# Minibinder mutations against a Bacillota esterase

The target was an esterase from Bacillota.

Target sequence: MFIYKHEVQYYETDRMGITHHSNYVRWMEEARTLFLREIGWPYERIEEEGIISPVTSLSCEYKATSTFADEISIEITVKGVKSARLSFEYRMLNQDGTIVCTAVSEHSFMSKEGKFVNLKRDYPIFFDLLKEQSELK

Starting binder: FDPRDLLDVILDLLDDALEEYRRRYGGYPIRVPVRVEFYEDGDDLYVGVTVTVEPSPDDPRYRYARPGLYRVVRYARFRVPRR

Co-folded model of the target and the binder:
Amino acid sequence: MFIYKHEVQYYETDRMGITHHSNYVRWMEEARTLFLREIGWPYERIEEEGIISPVTSLSCEYKATSTFADEISIEITVKGVKSARLSFEYRMLNQDGTIVCTAVSEHSFMSKEGKFVNLKRDYPIFFDLLKEQSELK
Amino acid sequence: FDPRDLLDVILDLLDDALEEYRRRYGGYPIRVPVRVEFYEDGDDLYVGVTVTVEPSPDDPRYRYARPGLYRVVRYARFRVPRR
């Protein structure tokens, strides 16, 4: 499990002081970016290999609000990896341990020309690393 | 094709759908499924994005609601040029 800690900023809140919902999705992307860097496959390396990894589904459950100066712990794990798909789970907790959001995202892999990539076949080292991550808790 | 452009589309649809949902039905907990579909048509790649905002299935306030009655859906489709 990898944890990204984020402090809610003024610009992330609306006039009522409530964190705008879109920011939770941005934090998911930030968590993925940091996680992939941590395991040695940052997005710049993935792109250098000639592939991109677009999101193909996302499901968020917004359970509670957050506000300026809240410290949000974004827990990200690899939910699973298949030949052409990578899934993440997210839990987002405030400083009090309250779950404010949970989410799942699913990603495919494509060449820059828009053709789907089989990760297991074409990038087995990266695939095996992701599979190893999915087996950790 | 830049995955960052896809995220911007998702976020725009999400903001629009959530604003309407909040105005019509209220607050938490809510569930927001997003689906992204890729379609080839000749030399063109198209991307369709669907954002749905609905009550959480575990929310007791909507226990007797008909499925789909309290949802807001937004859709966008755009072409990704190939070279």

Every structure and outcome described here was computed, and none was measured in an experiment.

## R31→Y

The R31→Y mutant was predicted to bind more strongly than the starting design and became the incumbent. On the binder's first strand, arginine had only grazed target S59, C60 and E61. Tyrosine rested against S59, and its flat ring may have covered that surface better than a flexible, charged chain.

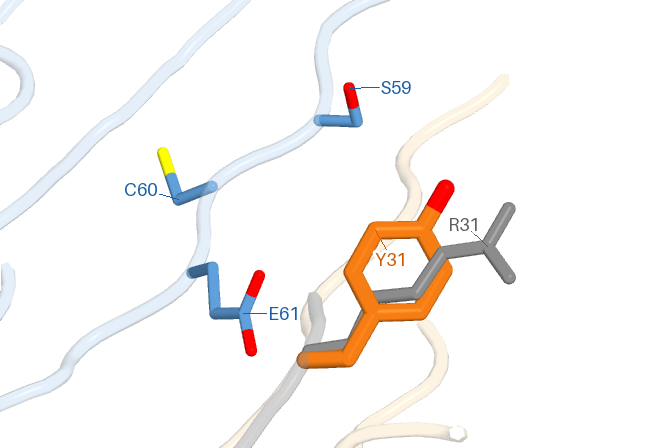
R31→Y beside target S59, C60 and E61, with the old side chain gray, the new one orange and target residues blue. Only one of the repeated predictions is pictured each time, with dashes for its possible hydrogen bonds; the text counts only contacts that most of the models share.

## F1→V and V34→M

Predicted affinity fell relative to the incumbent with F1→V and V34→M. Binder F1 had covered target I52 and P54, whereas valine hardly reached I52. On the first strand, M34 kept the backbone hydrogen bond and packing with target L58 and added S59 and C60. Losing the aromatic ring or crowding the strand could have been responsible, but neither mutation was tested alone.

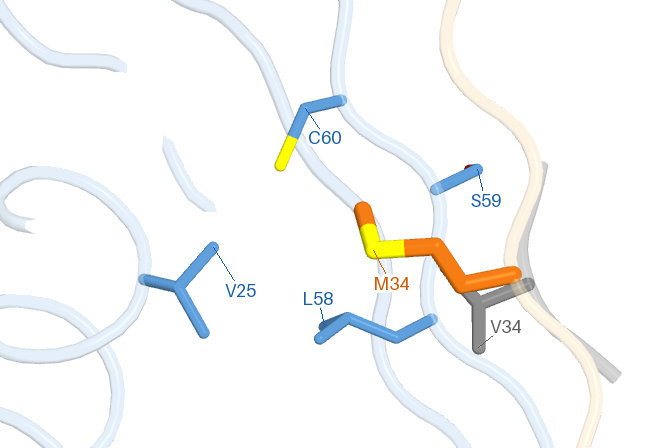
V34→M with target V25, L58, S59 and C60.

## L11→V and Y31→R

Modelling indicated that L11→V with Y31→R strengthened the interface, and this mutant became the incumbent. Restoring R31 left L11→V as the only difference from the start, so the valine accounted for the gain over that design. It met the same target helix residues as leucine: S22, V25 and R26. The shorter side chain probably let the binder helix settle better, since binder L7 now reached target V25 and binder D8 formed a salt bridge with target R26.

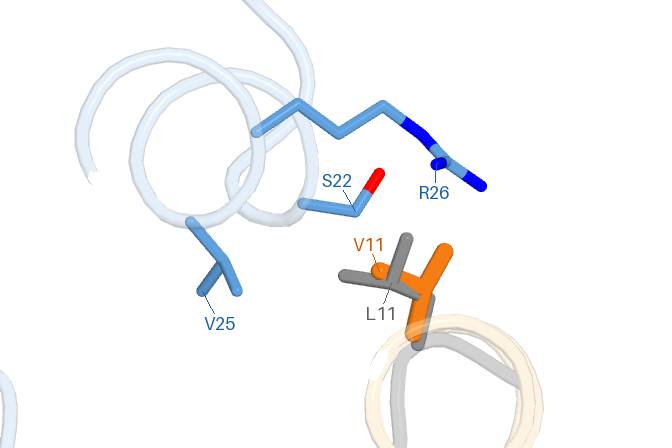
L11→V with target S22, V25 and R26.

## L7→F

For the L7→F mutant, computed affinity declined. Leucine on the binder helix had lain against target V25 and E29, and phenylalanine extended to target R32 and V55 as well. However, the salt bridge from binder D8 to target R26 disappeared, suggesting that the rigid ring gained its contacts by displacing the helix.

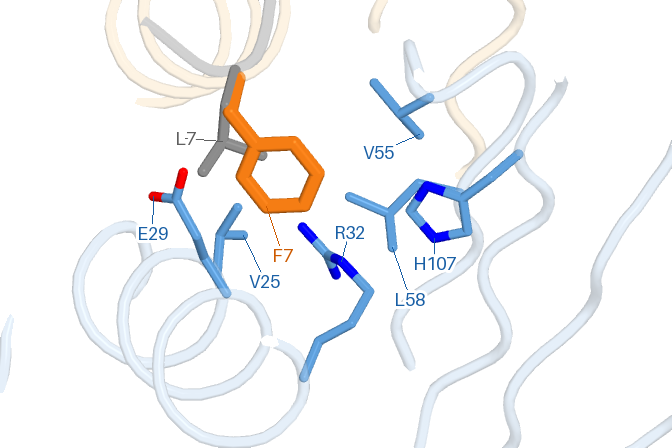
L7→F with target V25, E29, R32, V55, L58 and H107.

## V32→R and S56→D

Predicted affinity after V32→R and S56→D stood far below the incumbent's, and the binder could not be placed reliably. Binder V32 had paired its backbone with target C60 and leaned on Y62, while binder S56, in a loop, had hydrogen-bonded to target E61. Arginine brought bulk and charge to a nonpolar contact, and aspartate risked repelling E61. Either could have been disruptive.

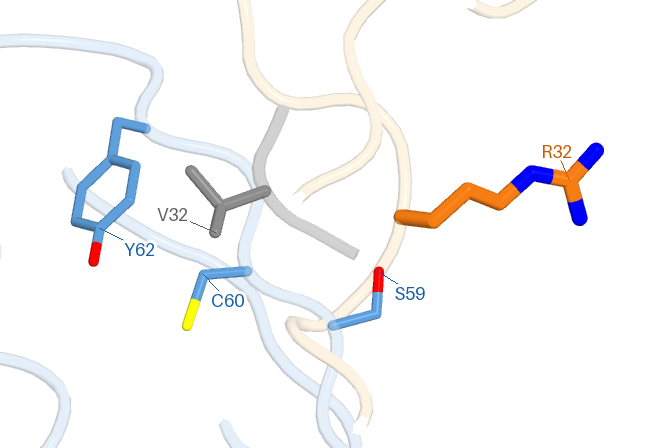
V32→R, with the mutant overlaid on the earlier design's pose, beside target S59, C60 and Y62.

## V36→T and L45→F

The V36→T and L45→F mutant was expected to bind far more weakly than the incumbent. Binder T36 kept the strand pairing and packing with target T56 and added hydrogen bonds to the backbone of target V55 and T56. On the binder's second strand, F45 pressed against target M110, which leucine had only brushed. These added contacts did not explain the drop. Burying a hydroxyl or fitting a larger ring may have carried a cost.

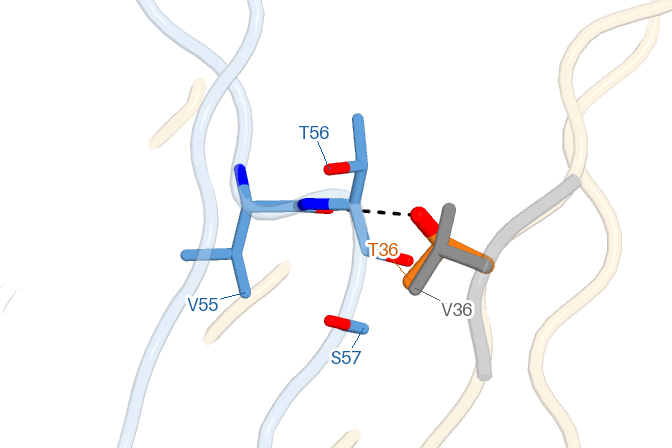
V36→T with target V55, T56 and S57.

## P3→S

P3→S reduced predicted affinity relative to the incumbent. Proline, near the start of the binder helix, had nestled against target I52, P54 and M110, while serine made no lasting contact. Binder R4 also lost its hold on target E47 and I52. Binder F1, L6 and V36 picked up contacts, but these apparently could not replace a compact, nonpolar anchor.

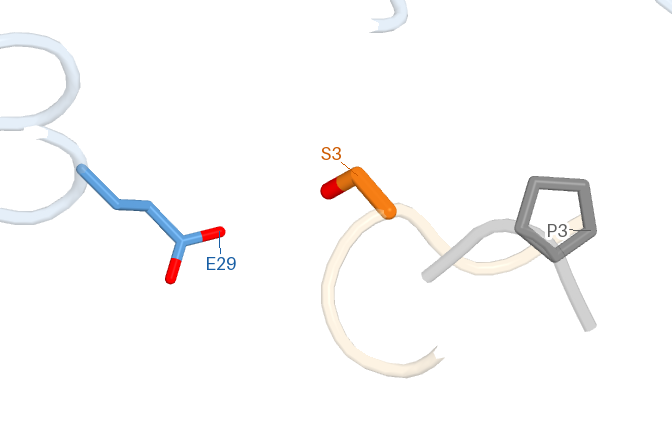
P3→S, with the old binder overlaid on the new pose, near target E29.

## L14→H

In the prediction, L14→H weakened the interface. Leucine on the binder helix had touched target S22, whereas histidine met target H21, V25 and Y62 and hydrogen-bonded to Y62. Further along, binder R4 lost target E47 and I52, and binder L7 lost V25. Accommodating the polar ring may have shifted the helix.

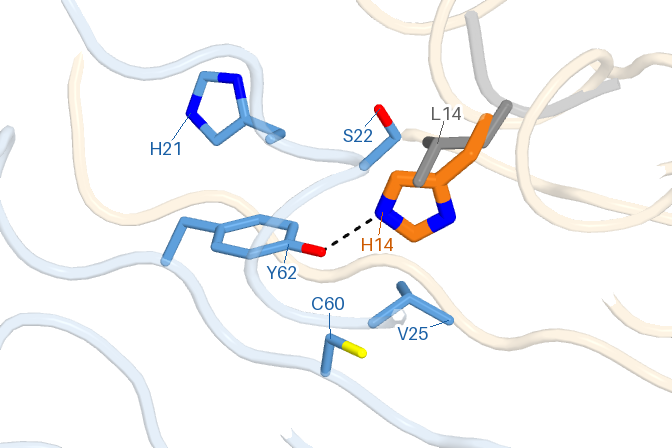
L14→H with target H21, S22, V25, C60 and Y62.

## E19→R

For E19→R, computed affinity held steady, and the incumbent was kept. Neither side chain at this binder helix position made sustained contact with the target, which probably explains why reversing the charge mattered so little.

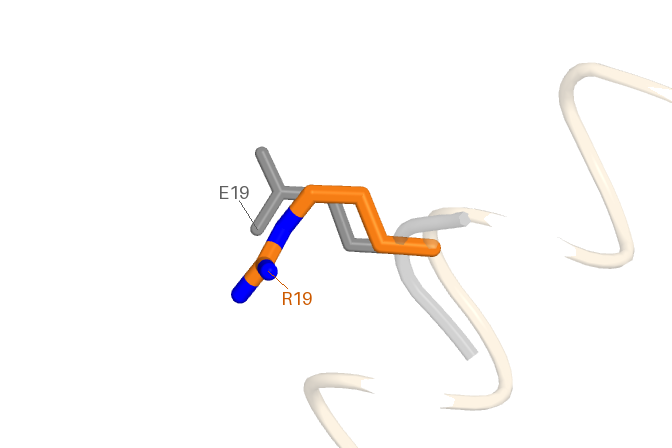
L-glutamate replaced by arginine in E19→R, with no target residue close enough to be drawn.

## L18→I

Predicted affinity after L18→I stood about level with the incumbent's, so the mutation was not kept. Isoleucine on the binder helix preserved the contact with target H21 and added Y62, while binder I30 lost touch with H21. The two similar side chains seemed to offer equivalent packing.

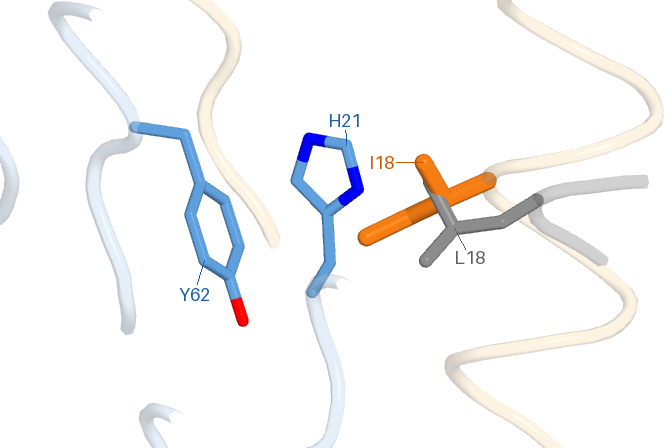
L18→I with target H21 and Y62.

## V32→W

The V32→W mutant was predicted to bind far more weakly than the incumbent. Tryptophan kept the backbone bond to target C60 and spread across V25, C60 and Y62, but binder Y28 lost its hydrogen bond to target H21. The large ring probably overfilled the space between the binder strand and the target. The earlier mutant containing V32→R was consistent with such a size limit.

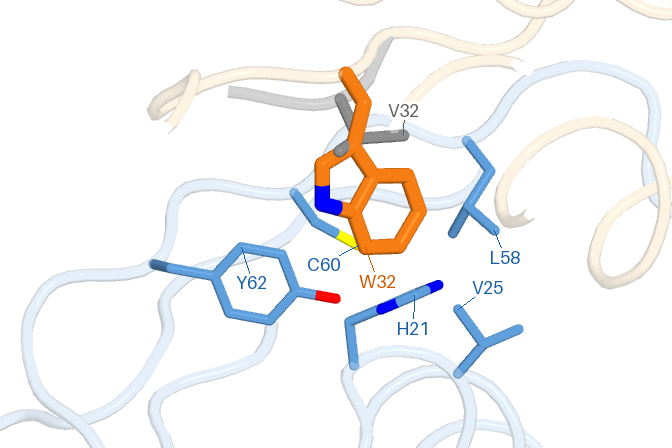
V32→W with target H21, V25, L58, C60 and Y62.

## V11→L and S56→Y

Modelled affinity dropped sharply with V11→L and S56→Y. Binder L11 again met target S22, V25 and R26, but the contacts that had arrived with valine vanished: binder L7 with target V25, and binder D8 with target R26. Binder Y56 kept the hydrogen bond to target E61 and lay against E61 and K63. The lost helix contacts suggested that leucine contributed, although this pair could not apportion the cost.

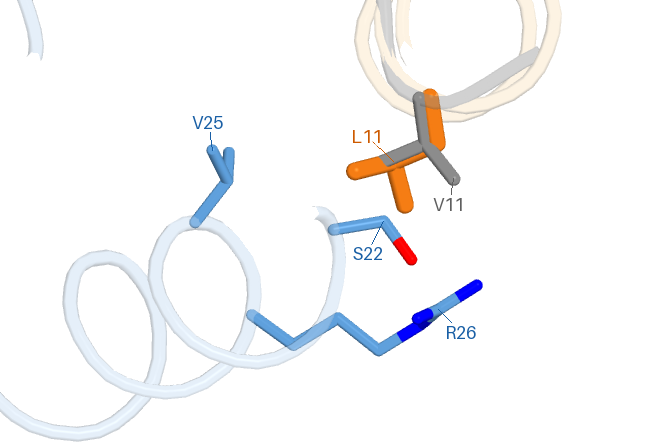
V11→L with target S22, V25 and R26.

## S56→Y

Modelling indicated that S56→Y alone weakened the interface, though less than it had alongside V11→L. The difference supported a preference for valine at binder position 11. Tyrosine preserved the hydrogen bond to target E61 and added packing there, so the contacts offered no clear reason for the decline. The binder loop may simply suit a small residue.

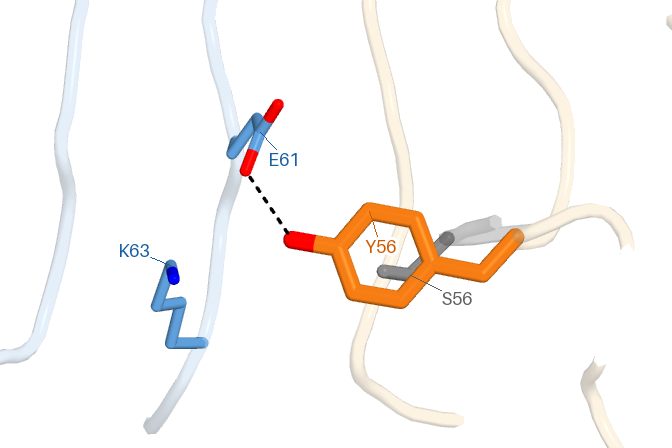
S56→Y with target E61 and K63.

## R4→I

For R4→I, predicted affinity declined. Arginine on the binder helix had formed a salt bridge with target E47 while lying against I52. Isoleucine did neither and only skimmed target E29, and binder P3 also lost I52. The site appeared to need both the reach and the positive charge of arginine.

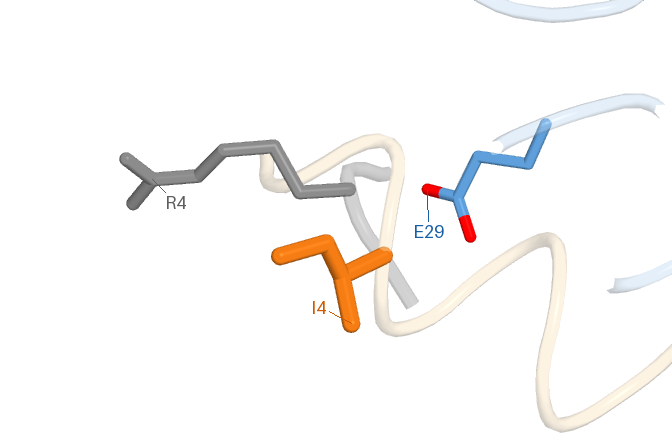
R4→I, with the old binder overlaid on the new pose, near target E29.

## P29→L

Predicted affinity after P29→L stood above the incumbent's, and this mutant took its place. In the loop before the binder's first strand, proline had made only glancing contact with target Y62 and K63, whereas leucine settled against K63 and A64. Neighboring binder Y28 gave up its contact with target Y62 and its earlier hydrogen bond to H21. It gained a backbone hydrogen bond with H21, a hydrogen bond to target D14 and packing against target I18. Both the longer side chain and a freer backbone may have helped.

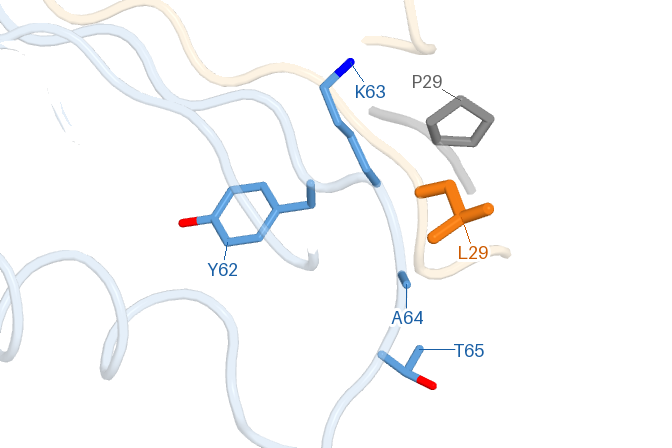
P29→L with target Y62, K63, A64 and T65.

## D15→E and L18→H

The D15→E and L18→H mutant was expected to bind on par with the incumbent and was not adopted. On the binder helix, E15 kept the hydrogen bond to target S22 and added packing, and H18 still met target H21. Binder R22 lost its salt bridge to target D14, while binder F1 and L6 gained nonpolar contacts. The gains and losses may have cancelled.

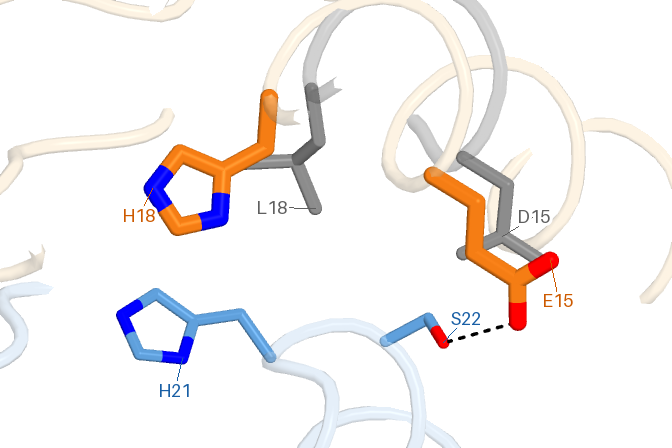
D15→E and L18→H with target H21 and S22.

## L7→M

Computed affinity was retained with L7→M, and the incumbent stayed. Binder M7 kept target E29 and traded V25 for V55 and L58. Unlike phenylalanine, it spared the salt bridge from binder D8 to target R26, perhaps because a flexible chain could fit without moving the helix.

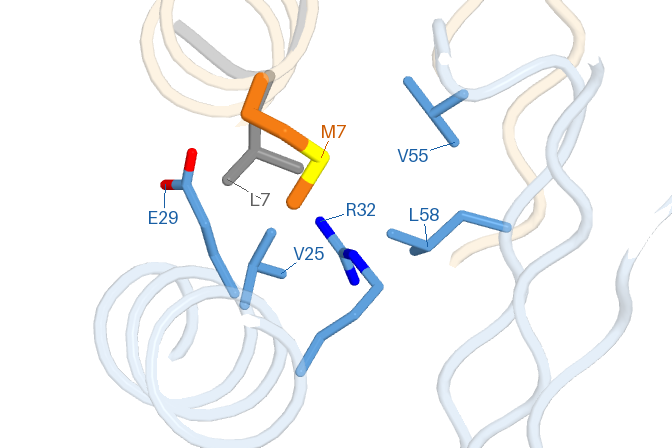
L7→M with target V25, E29, R32, V55 and L58.

## P33→M

In the prediction, P33→M left the interface about as strong as before, and it was not carried forward. Proline on the binder's first strand had scarcely reached target L58 and S59. Methionine rested on S59, and binder R31 gained a salt bridge to target E61. These contacts were probably too exposed to add much.

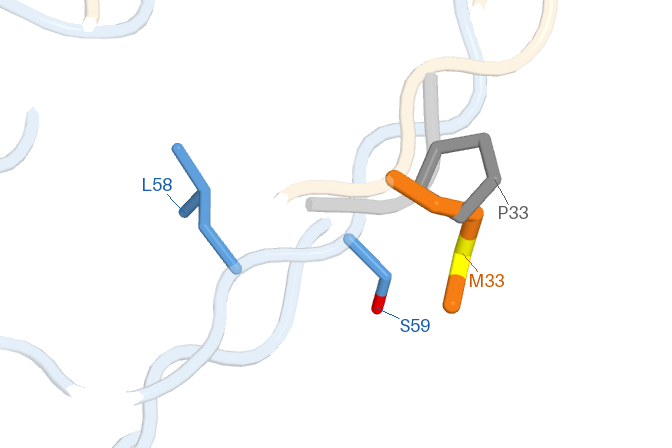
P33→M with target L58 and S59.

## Resulting design

The best design overall carried L11→V and P29→L. It was predicted to bind far better than the start, with a confidently modelled interface.

Final binder: FDPRDLLDVIVDLLDDALEEYRRRYGGYLIRVPVRVEFYEDGDDLYVGVTVTVEPSPDDPRYRYARPGLYRVVRYARFRVPRR

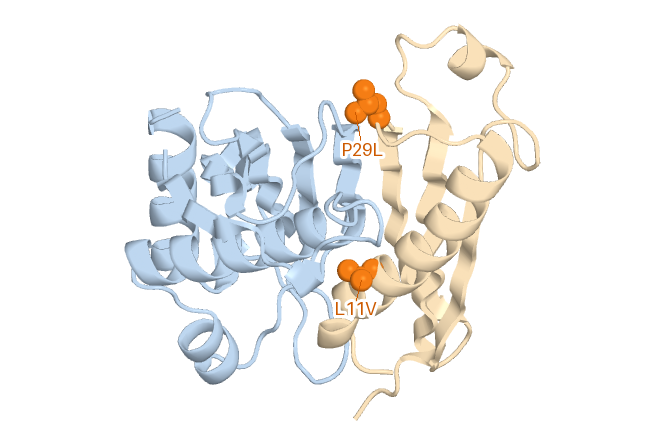
The whole final complex, with the target pale blue, the binder pale orange and side chains that differ from the start as orange spheres.

## What the predictions favored

The predictions favored a binder strand paired along the target's edge strand, with binder I30, V32, V34 and V36 making backbone bonds to target Y62, C60, L58 and T56. Compact, nonpolar side chains suited these positions, and binder F38 covered target P54, M110 and F116 at the strand's end.

Along the binder helix, they favored proline at 3 against target I52 and M110, leucine or methionine at 7, a small valine at 11 and leucine at 14. Binder R4 and D8 supplied charges complementary to target E47 and R26. In the binder loops, Y28 and L29 engaged the region around target H21, K63 and A64, and a small serine at 56 suited target E61. Binder positions 18, 19 and 33 tolerated the changes tried.

The predictions argued against bulky rings at binder positions 7, 32 and 56, histidine at 14, and removal of the P3 or R4 anchors. Extra contacts at a mutated residue often came with weaker predicted binding, especially when they cost existing salt bridges or hydrogen bonds nearby.